Shaping a minibinder against an AsnC family regulator

The surface covered by this binder is made of a helix, a neighbouring strand and their adjoining loops. It belongs to an AsnC family transcriptional regulator from Halotalea alkalilenta, and it mixes hydrophobic side chains with charged ones. Every structure and every statement about binding here comes from computation, not from measurement.

The target sequence is MDRYDRRLLKTLQANARTSYAELGRIVGLSAPAVAERVARLEERGVIKGYRAEIDPARIGAPIECVILLTLPHRDNERIIAQLAKWPEITRCRRITGEACTLVEARLADAGELEALIDRLGRYGETRTSVVLSTPIDRELDLDHLAPDERP

The 72-residue binder starts as SLAEVMSQLIELAKQIHNKFKDDLLLKFVRNKDGTLDVVIGFGDQGEQTFNLLRDESQDKALERMREILARN

Folding the sequences together gives this model.
């Protein structure tokens, strides 16, 4: 990944609707050269996809929580497959430490939180924290990884 | 109801977070035996655990949070 690729990625992180012509003006490449580089970044899996950023609080899900779920050794894969069907769960990660599974969820109210905790309790012990604020929420700064590279 | 108590605890947690710089610990713990606890800690004070499935303990948990919020 060179300096041009990094600048393209940084611009797309800020606004994924930036046209290839505008990207070319920003990074100093023709629109066809931008298209070729973006296609390669997508093909290599550096760009995983594009989607709108949606604020769940504005569409009825203001409660954000993080749940540490301790699952029994044997049914982890089966249980996680069941959790994937639950619409309030937005992320599920296997982590090191005493709790093996980190679950993130978005909920409309405390009643939904109570219900979620109760349903998870069928599988194992949970420890749930409600997110009070998110003072840092940003994409990885690509300049930090290779700040001195030049085309 | 339990949902109403949890709603009040969450609201008080937001108010404490906005008022103070000290760390608030508030977590809901579902144990293997089916109990649901809330663990509350603030600043350099020790943790307190309240069983949310009992009415008296619910009231004490809310009282603890209100006590924290009332500090200067």
């Amino acid at each position: 990944m060179d300096r041009y690729d990094r600048r393209l990625l940084k611009t797309l992180q800020a606004n994924a609707r930036t046209s290839y012509a505008e990207l070319g003006r920003i990074v100093g490449l023709s629109a066809p050269a931008v298209a070729e580089r973006v296609a390669r970044l997508e093909e290599r899996g550096v760009i995983k996809g594009y989607r709108a950023e949606i604020d769940p609080a504005r569409i009825g899900a203001p409660i954000e929580c993080v749940i540490l779920l301790t699952l029994p050794h044997r049914d982890n894969e089966r249980i996680i497959a069941q959790l994937a069907k639950w619409p309030e769960i937005t992320r599920c990660r296997r982590i090191t430490g005493e709790a093996c599974t980190l679950v993130e969820a978005r909920l409309a109210d405390a009643g939904e939180l109570e219900a979620l905790i109760d349903r998870l309790g069928r599988y194992g012990e949970t420890r749930t924290s409600v997110v009070l604020s998110t003072p840092i929420d940003r994409e990885l700064d690509l300049d930090h990884l290779a700040p001195d590279e030049r085309p | 109801s339990l949902a109403e108590v949890m709603s009040q605890l969450i609201e008080l947690a937001k108010q404490i977070h906005n008022k103070f710089k000290d760390d608030l610990l508030l977590k809901f713990v579902r144990n293997k035996d089916g109990t649901l606890d809330v663990v509350i800690g603030f600043g350099d004070q020790g943790e307190q655990t309240f069983n949310l499935l009992r009415d008296e303990s619910q009231d004490k948990a809310l009282e603890r949070m209100r006590e924290i919020l009332a500090r200067n």

The binder's first helix lies against target L113, E114, V130 and L132, with H17 hydrogen bonding to target S133. Its first strand pairs with the target's strand through backbone hydrogen bonds, from F28 to target T128 and from R30 to target T126. Each variant makes replacements in the binder and is compared with the working design, the best one so far.

S7I, in the first helix, is predicted to weaken binding greatly. Serine only grazes target A110, whereas isoleucine rests against it, and binder F28 loses contact with target L113. The branched side chain may be too bulky here for the binder to sit as before.

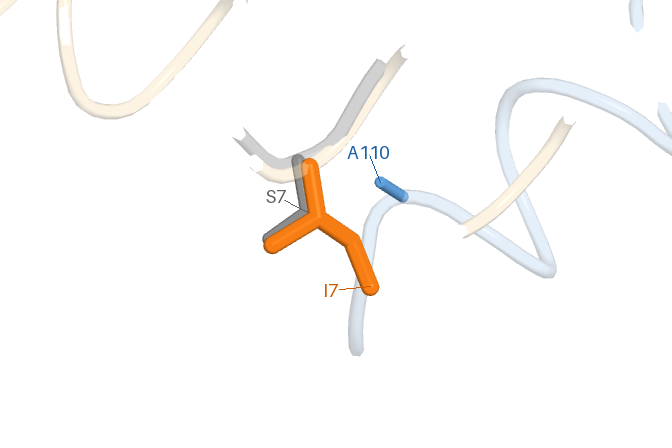
S7I beside target A110, with the old side chain gray, the new one orange and target residues blue. Throughout, dashed lines are the polar contacts of just the one model drawn; the text follows the consensus of the predictions, so the two can differ.

With L2K in the helix and F28Y in the strand, computed binding goes down sharply. Lysine adds a salt bridge to target E114. Tyrosine keeps the backbone bond and the contact with target I117 but loses L113. Its hydroxyl may suit this hydrophobic patch poorly, though neither replacement is tested alone.

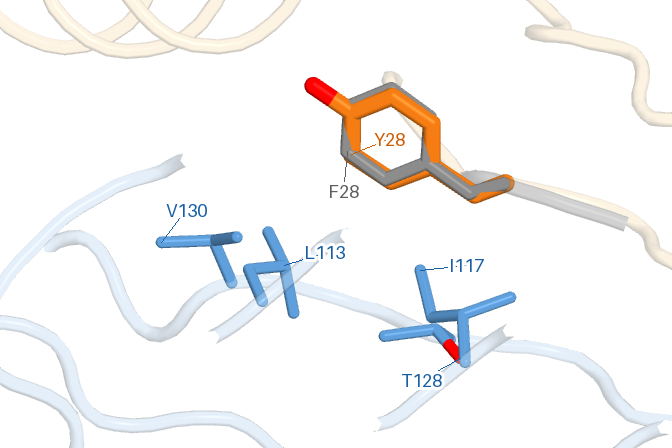
F28Y with target L113, I117, T128 and V130.

The combination A13M, F28L and K32I is strongly disfavored by the calculation. Before the change, A13 lies at the edge of target L132, F28 meets L113 and I117, and the loop residue K32 holds target E125. Afterwards the model cannot place the binder reliably, so there are no new contacts to interpret.

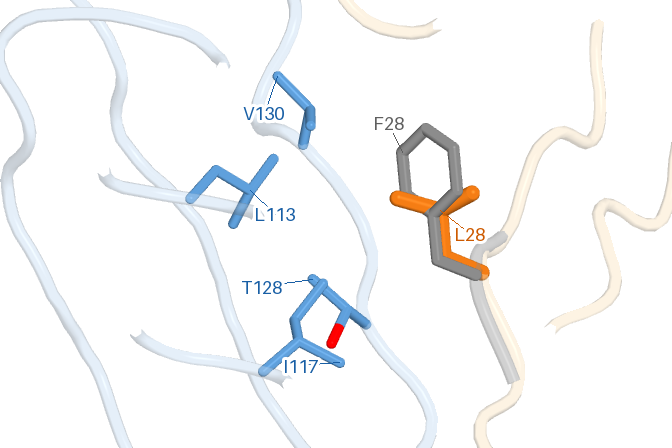
F28L with target L113, I117, T128 and V130.

L26F, F28M and R30P, all in the first strand, make the binder much less likely to bind, by the model. Again the placement is uncertain. L26 had only brushed the target, but R30 had a salt bridge to target D118. Proline lacks both that charge and the amide hydrogen used in strand pairing, making it a plausible contributor.

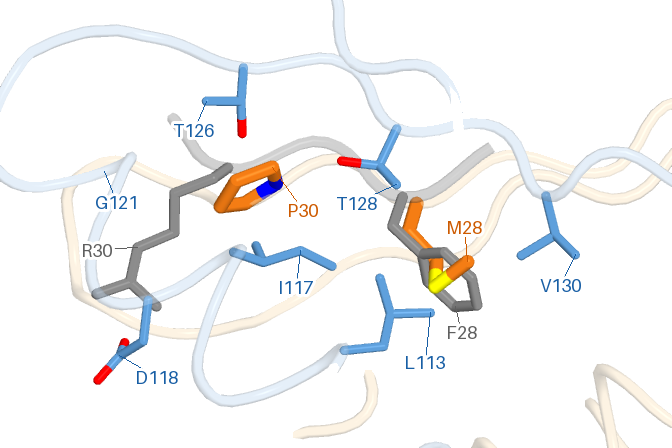
F28M and R30P with target L113, I117, D118, T126 and T128.

For F28V alone, predicted binding is reduced. Valine preserves the backbone bond to target T128 and still touches I117, but no longer reaches L113. The larger phenylalanine ring probably fills this space better.

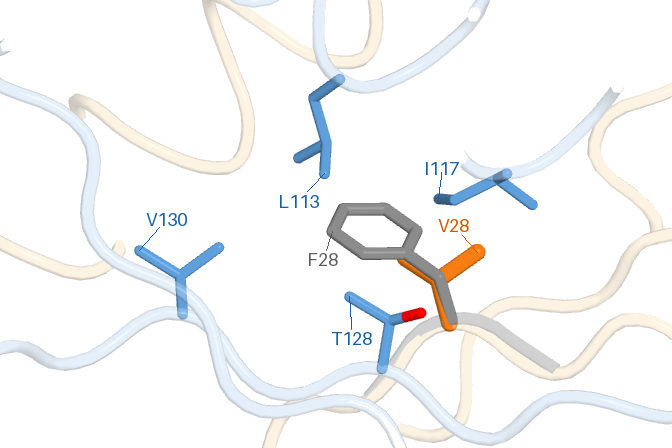
F28V with target L113, I117, T128 and V130.

A13Q with R30L is predicted to weaken binding severely, and yields no dependable model of the complex. Glutamine adds polar bulk near target L132, and leucine cannot replace arginine's salt bridge to target D118. Either could matter.

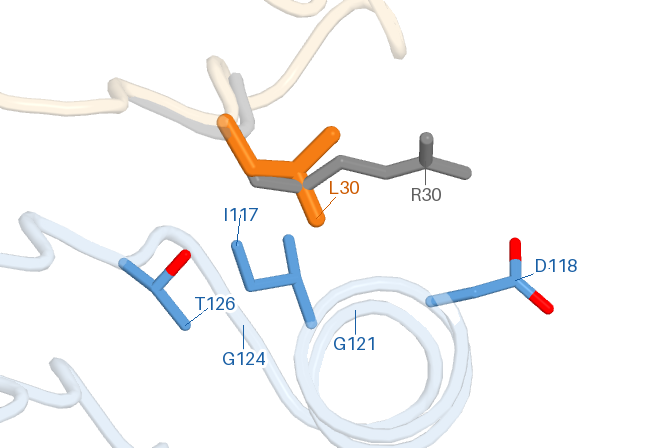
R30L with target I117, D118 and T126.

M6L with N31Y leaves predicted binding essentially unchanged. In the helix, leucine retains target E114 but loses L113, while tyrosine, like asparagine, only skims target E125. Binder F28 also loses L113 and I117, and K32 its backbone bond to E125. Since these losses cost little, the L113 contact alone cannot explain the F28V result. The starting sequence remains the working design.

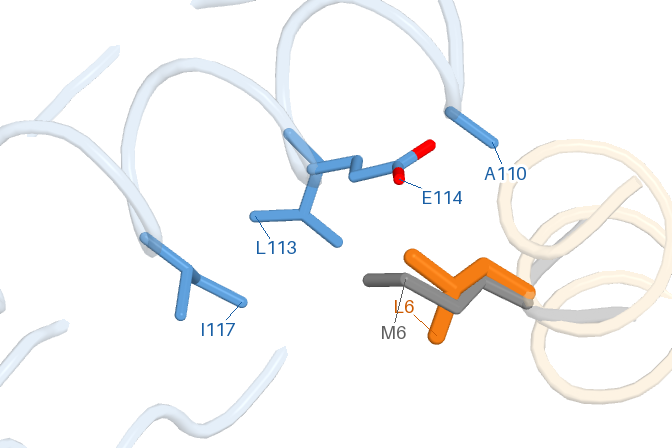
M6L with target A110, L113, E114 and I117.

With L2I and R30K, computed binding goes up, and both enter the working design. Isoleucine lies against target E114 as leucine did. Lysine keeps arginine's contact with target I117, its salt bridge to D118 and its backbone bond to T126. Binder F28 loses I117. These contacts do not explain the gain, and the credit cannot be divided.

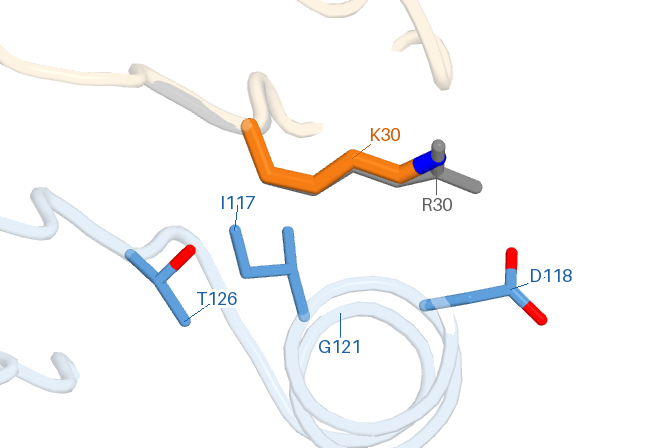
R30K with target I117, D118, G121 and T126.

K27E, in the first strand, is predicted to strengthen binding and is carried forward. Lysine had placed a positive charge close to target R127, and glutamate forms a salt bridge with it instead. The gain belongs to this single replacement, and likely comes from relieving repulsion and supplying a compatible partner.

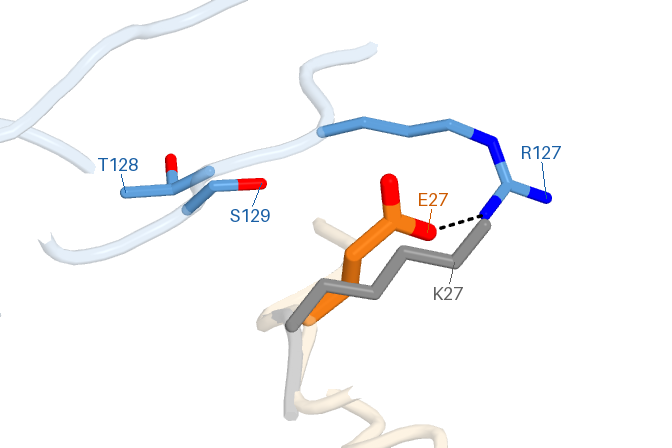
K27E with target R127, T128 and S129.

When I10Y, K14W and E27Y are made together, predicted binding is greatly reduced. In the helix, Y10 adds target I63 to isoleucine's contact with V130, while W14 stays as peripheral to L132 as lysine was. Y27 leans on target R127 without a salt bridge, and binder K32 loses its backbone bond to E125. Lost charge pairing or crowding by the rings could be responsible.

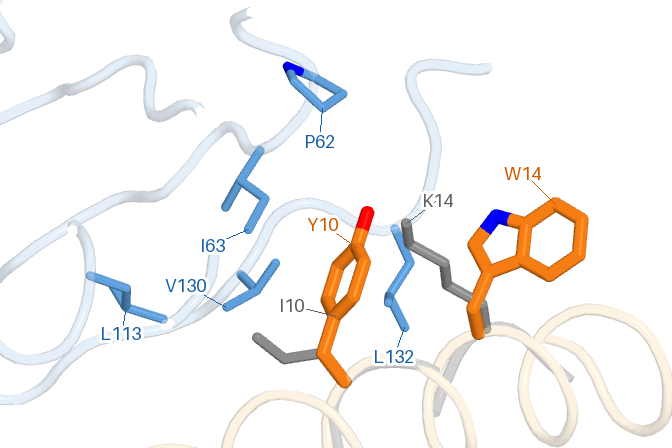
I10Y and K14W with target I63, V130 and L132.

I10Y, E27N and F28R send computed binding far down, with no trustworthy placement of the binder. Asparagine gives up the charge that paired with target R127, and arginine brings a charge to where phenylalanine met the hydrophobic L113. Both are plausible liabilities, as is the larger residue beside target V130.

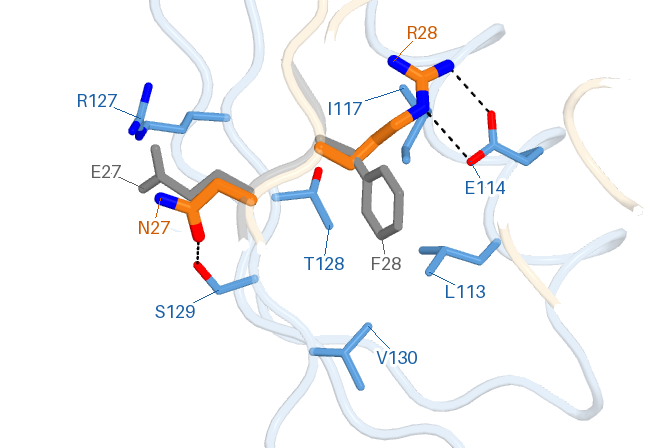
F28R and E27N with target L113, I117, R127 and S129.

S7A, E27Q and N31K are together favored by the calculation, and all join the working design. Glutamine exchanges the salt bridge for hydrogen bonds to target R127 and S129, and also lies along R127. A7 and K31, like their predecessors, make only glancing contact with target A110 and E125, and binder K32 loses its backbone bond to E125. The new hydrogen bonds may help, but their effect is not isolated.

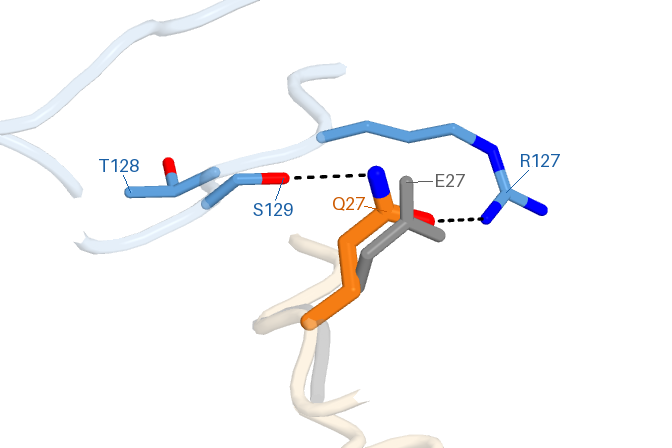
E27Q with target R127, T128 and S129.

After M6L and K14R, computed binding stays about level. Leucine again keeps target E114 and loses L113. Arginine skirts target P62 and I63 as well as L132 without engaging them, and binder F28 gains side-chain contact with T128. The working design is retained.

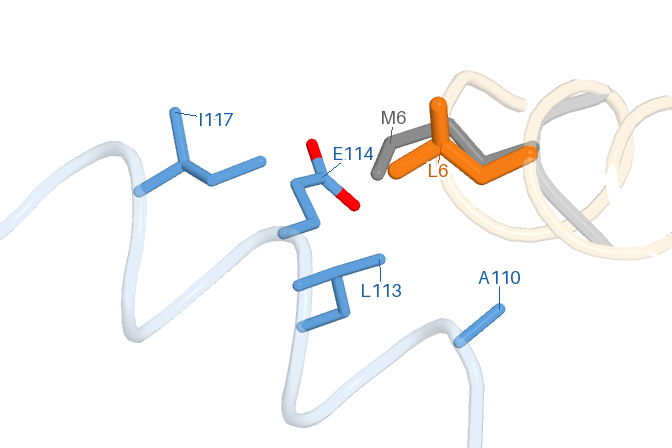
M6L with target A110, L113, E114 and I117.

M6L, N18E and Q27E make the binder about as likely to bind, by the model, and are not kept. L6 loses target L113, and position 18 has no lasting target contact as either residue. E27 trades glutamine's hydrogen bonds for the salt bridge to target R127. This suggests that both residues serve at position 27, and cautions against crediting glutamine alone for the earlier gain.

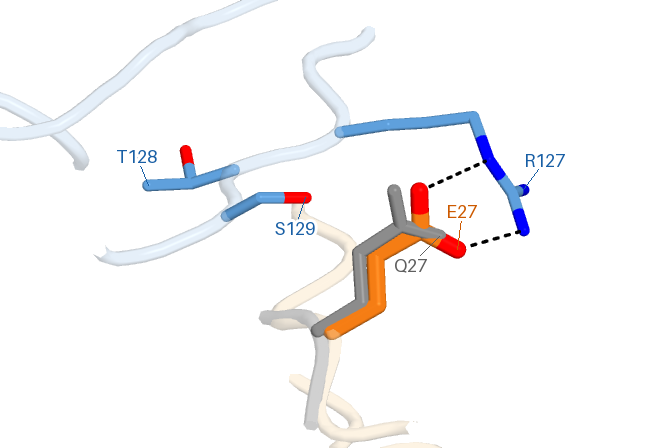
Q27E with target R127, T128 and S129.

With A3V, predicted binding is practically unchanged, so alanine stays. Valine, near the start of the helix, touches target A110, G111 and E114, but the backbone hydrogen bond to E114 disappears, as does binder I2's contact with it. The gains and losses may cancel.

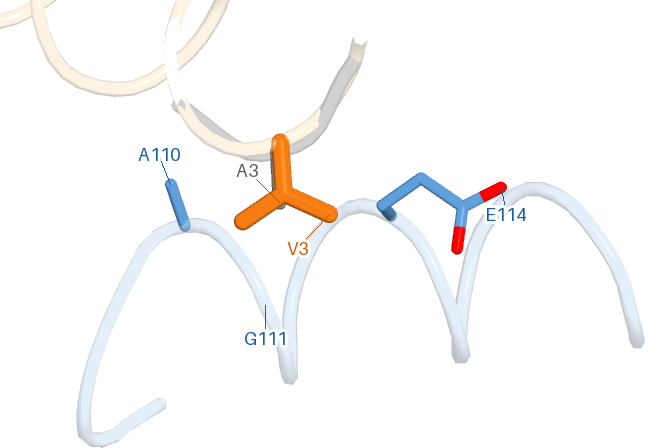
A3V with target A110, G111 and E114.

A7E with F28V is disfavored by the calculation. Glutamate, like alanine, hardly meets target A110. F28 by now has only its backbone bond to target T128 as a steady contact. Valine keeps this and adds I117, while binder K31 and K32 gain contacts with target E125 and G124. The contacts do not account for the decline, though it agrees with F28V alone.

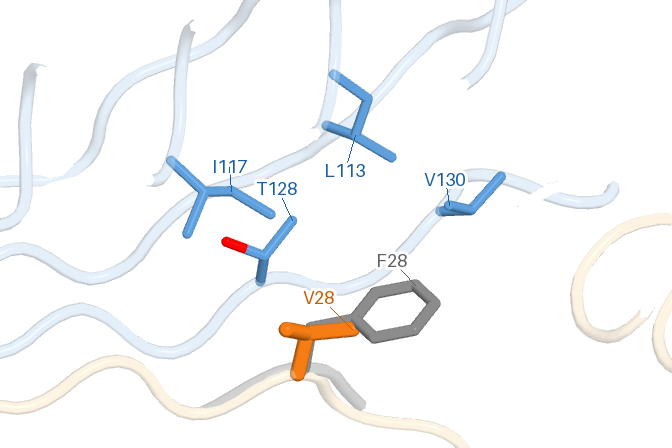
F28V with target L113, I117, T128 and V130.

Q27K, K30P and L36M are predicted to weaken binding substantially. K27 loses the bonds to target R127 and S129. P30 still touches target I117 but loses both the D118 salt bridge and the T126 backbone bond. M36, in the second strand, engages I117 more fully than leucine did, which apparently cannot offset the lost polar bonds.

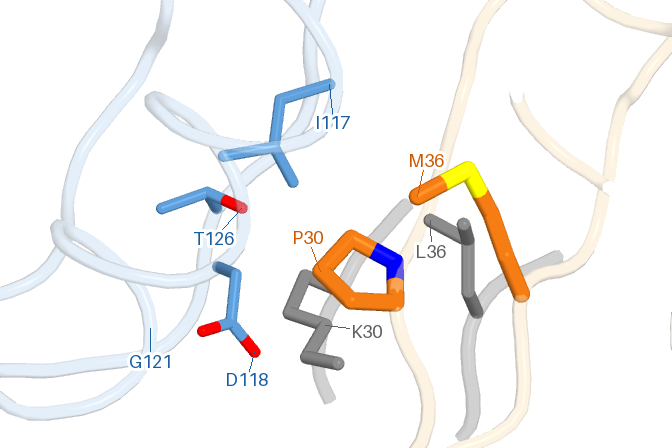
K30P and L36M with target I117, D118, G121 and T126.

With M6W, A7M and F28V, computed binding falls steeply. Tryptophan gives up target E114 and spreads across L113, I117 and V130, M7 presses on A110, and V28 keeps just the backbone bond. Binder K31 and K32 again gain target E125 and G124. F28V is already unfavorable alone, and the added bulk in the helix may compound it.

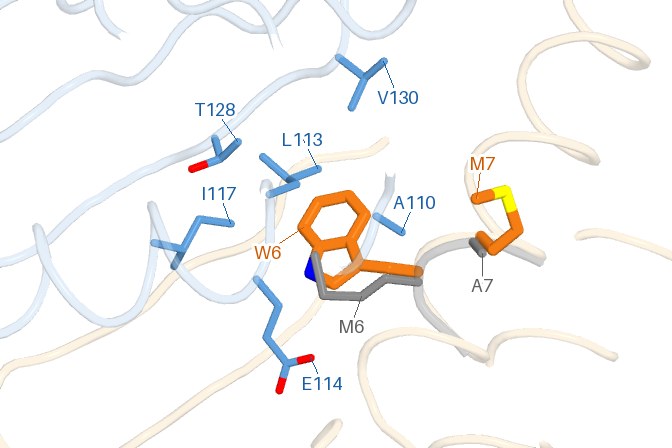
M6W and A7M with target A110, L113, I117 and V130.

M6L by itself leaves predicted binding about the same, and methionine stays. Leucine holds target E114 without reaching L113, confirming that this particular contact is dispensable in the model.

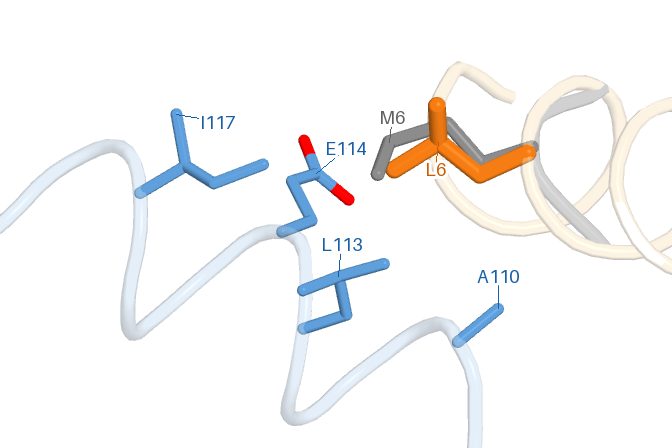
M6L with target A110, L113, E114 and I117.

The best design overall carries L2I, S7A, K27Q, R30K and N31K. Its predicted binding is much improved over the start, and its interface is modelled with confidence.

Its sequence is SIAEVMAQLIELAKQIHNKFKDDLLLQFVKKKDGTLDVVIGFGDQGEQTFNLLRDESQDKALERMREILARN

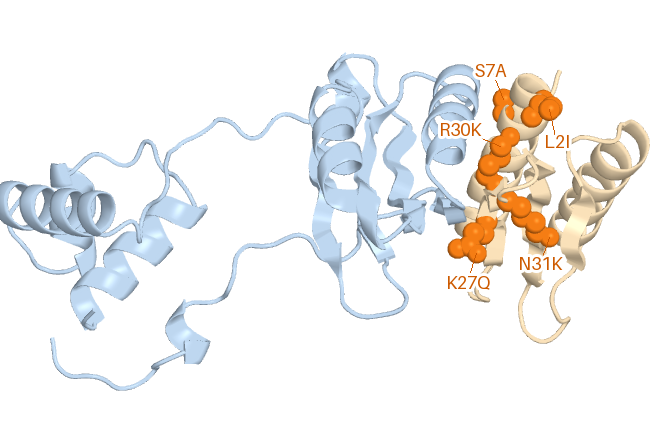
The final complex, with the target pale blue, the binder pale orange and side chains that differ from the start as orange spheres.

For this target, the predictions favor a binder strand paired with target T126 and T128, beside a helix of modestly sized side chains. Binder position 27 does best with glutamine or glutamate facing target R127, rather than lysine. Position 28 favors phenylalanine, although its contacts do not fully explain why. Position 30 suits lysine or arginine, which can lie along target I117 and pair with D118. Proline and leucine there appear only in strongly disfavored combinations.

In the binder helix, the calculations favor a small residue at position 7, facing target A110, and accept methionine or leucine at 6 and alanine or valine at 3. The best design also has I2 against target E114, I10 against V130, V29 against R127, and H17 against L132 and S133, though V29 and H17 are never varied. The predictions argue against bulk at position 7, positive charge beside target R127 and breaks in the strand pairing. Extra hydrophobic contact alone is no guide to better predicted binding.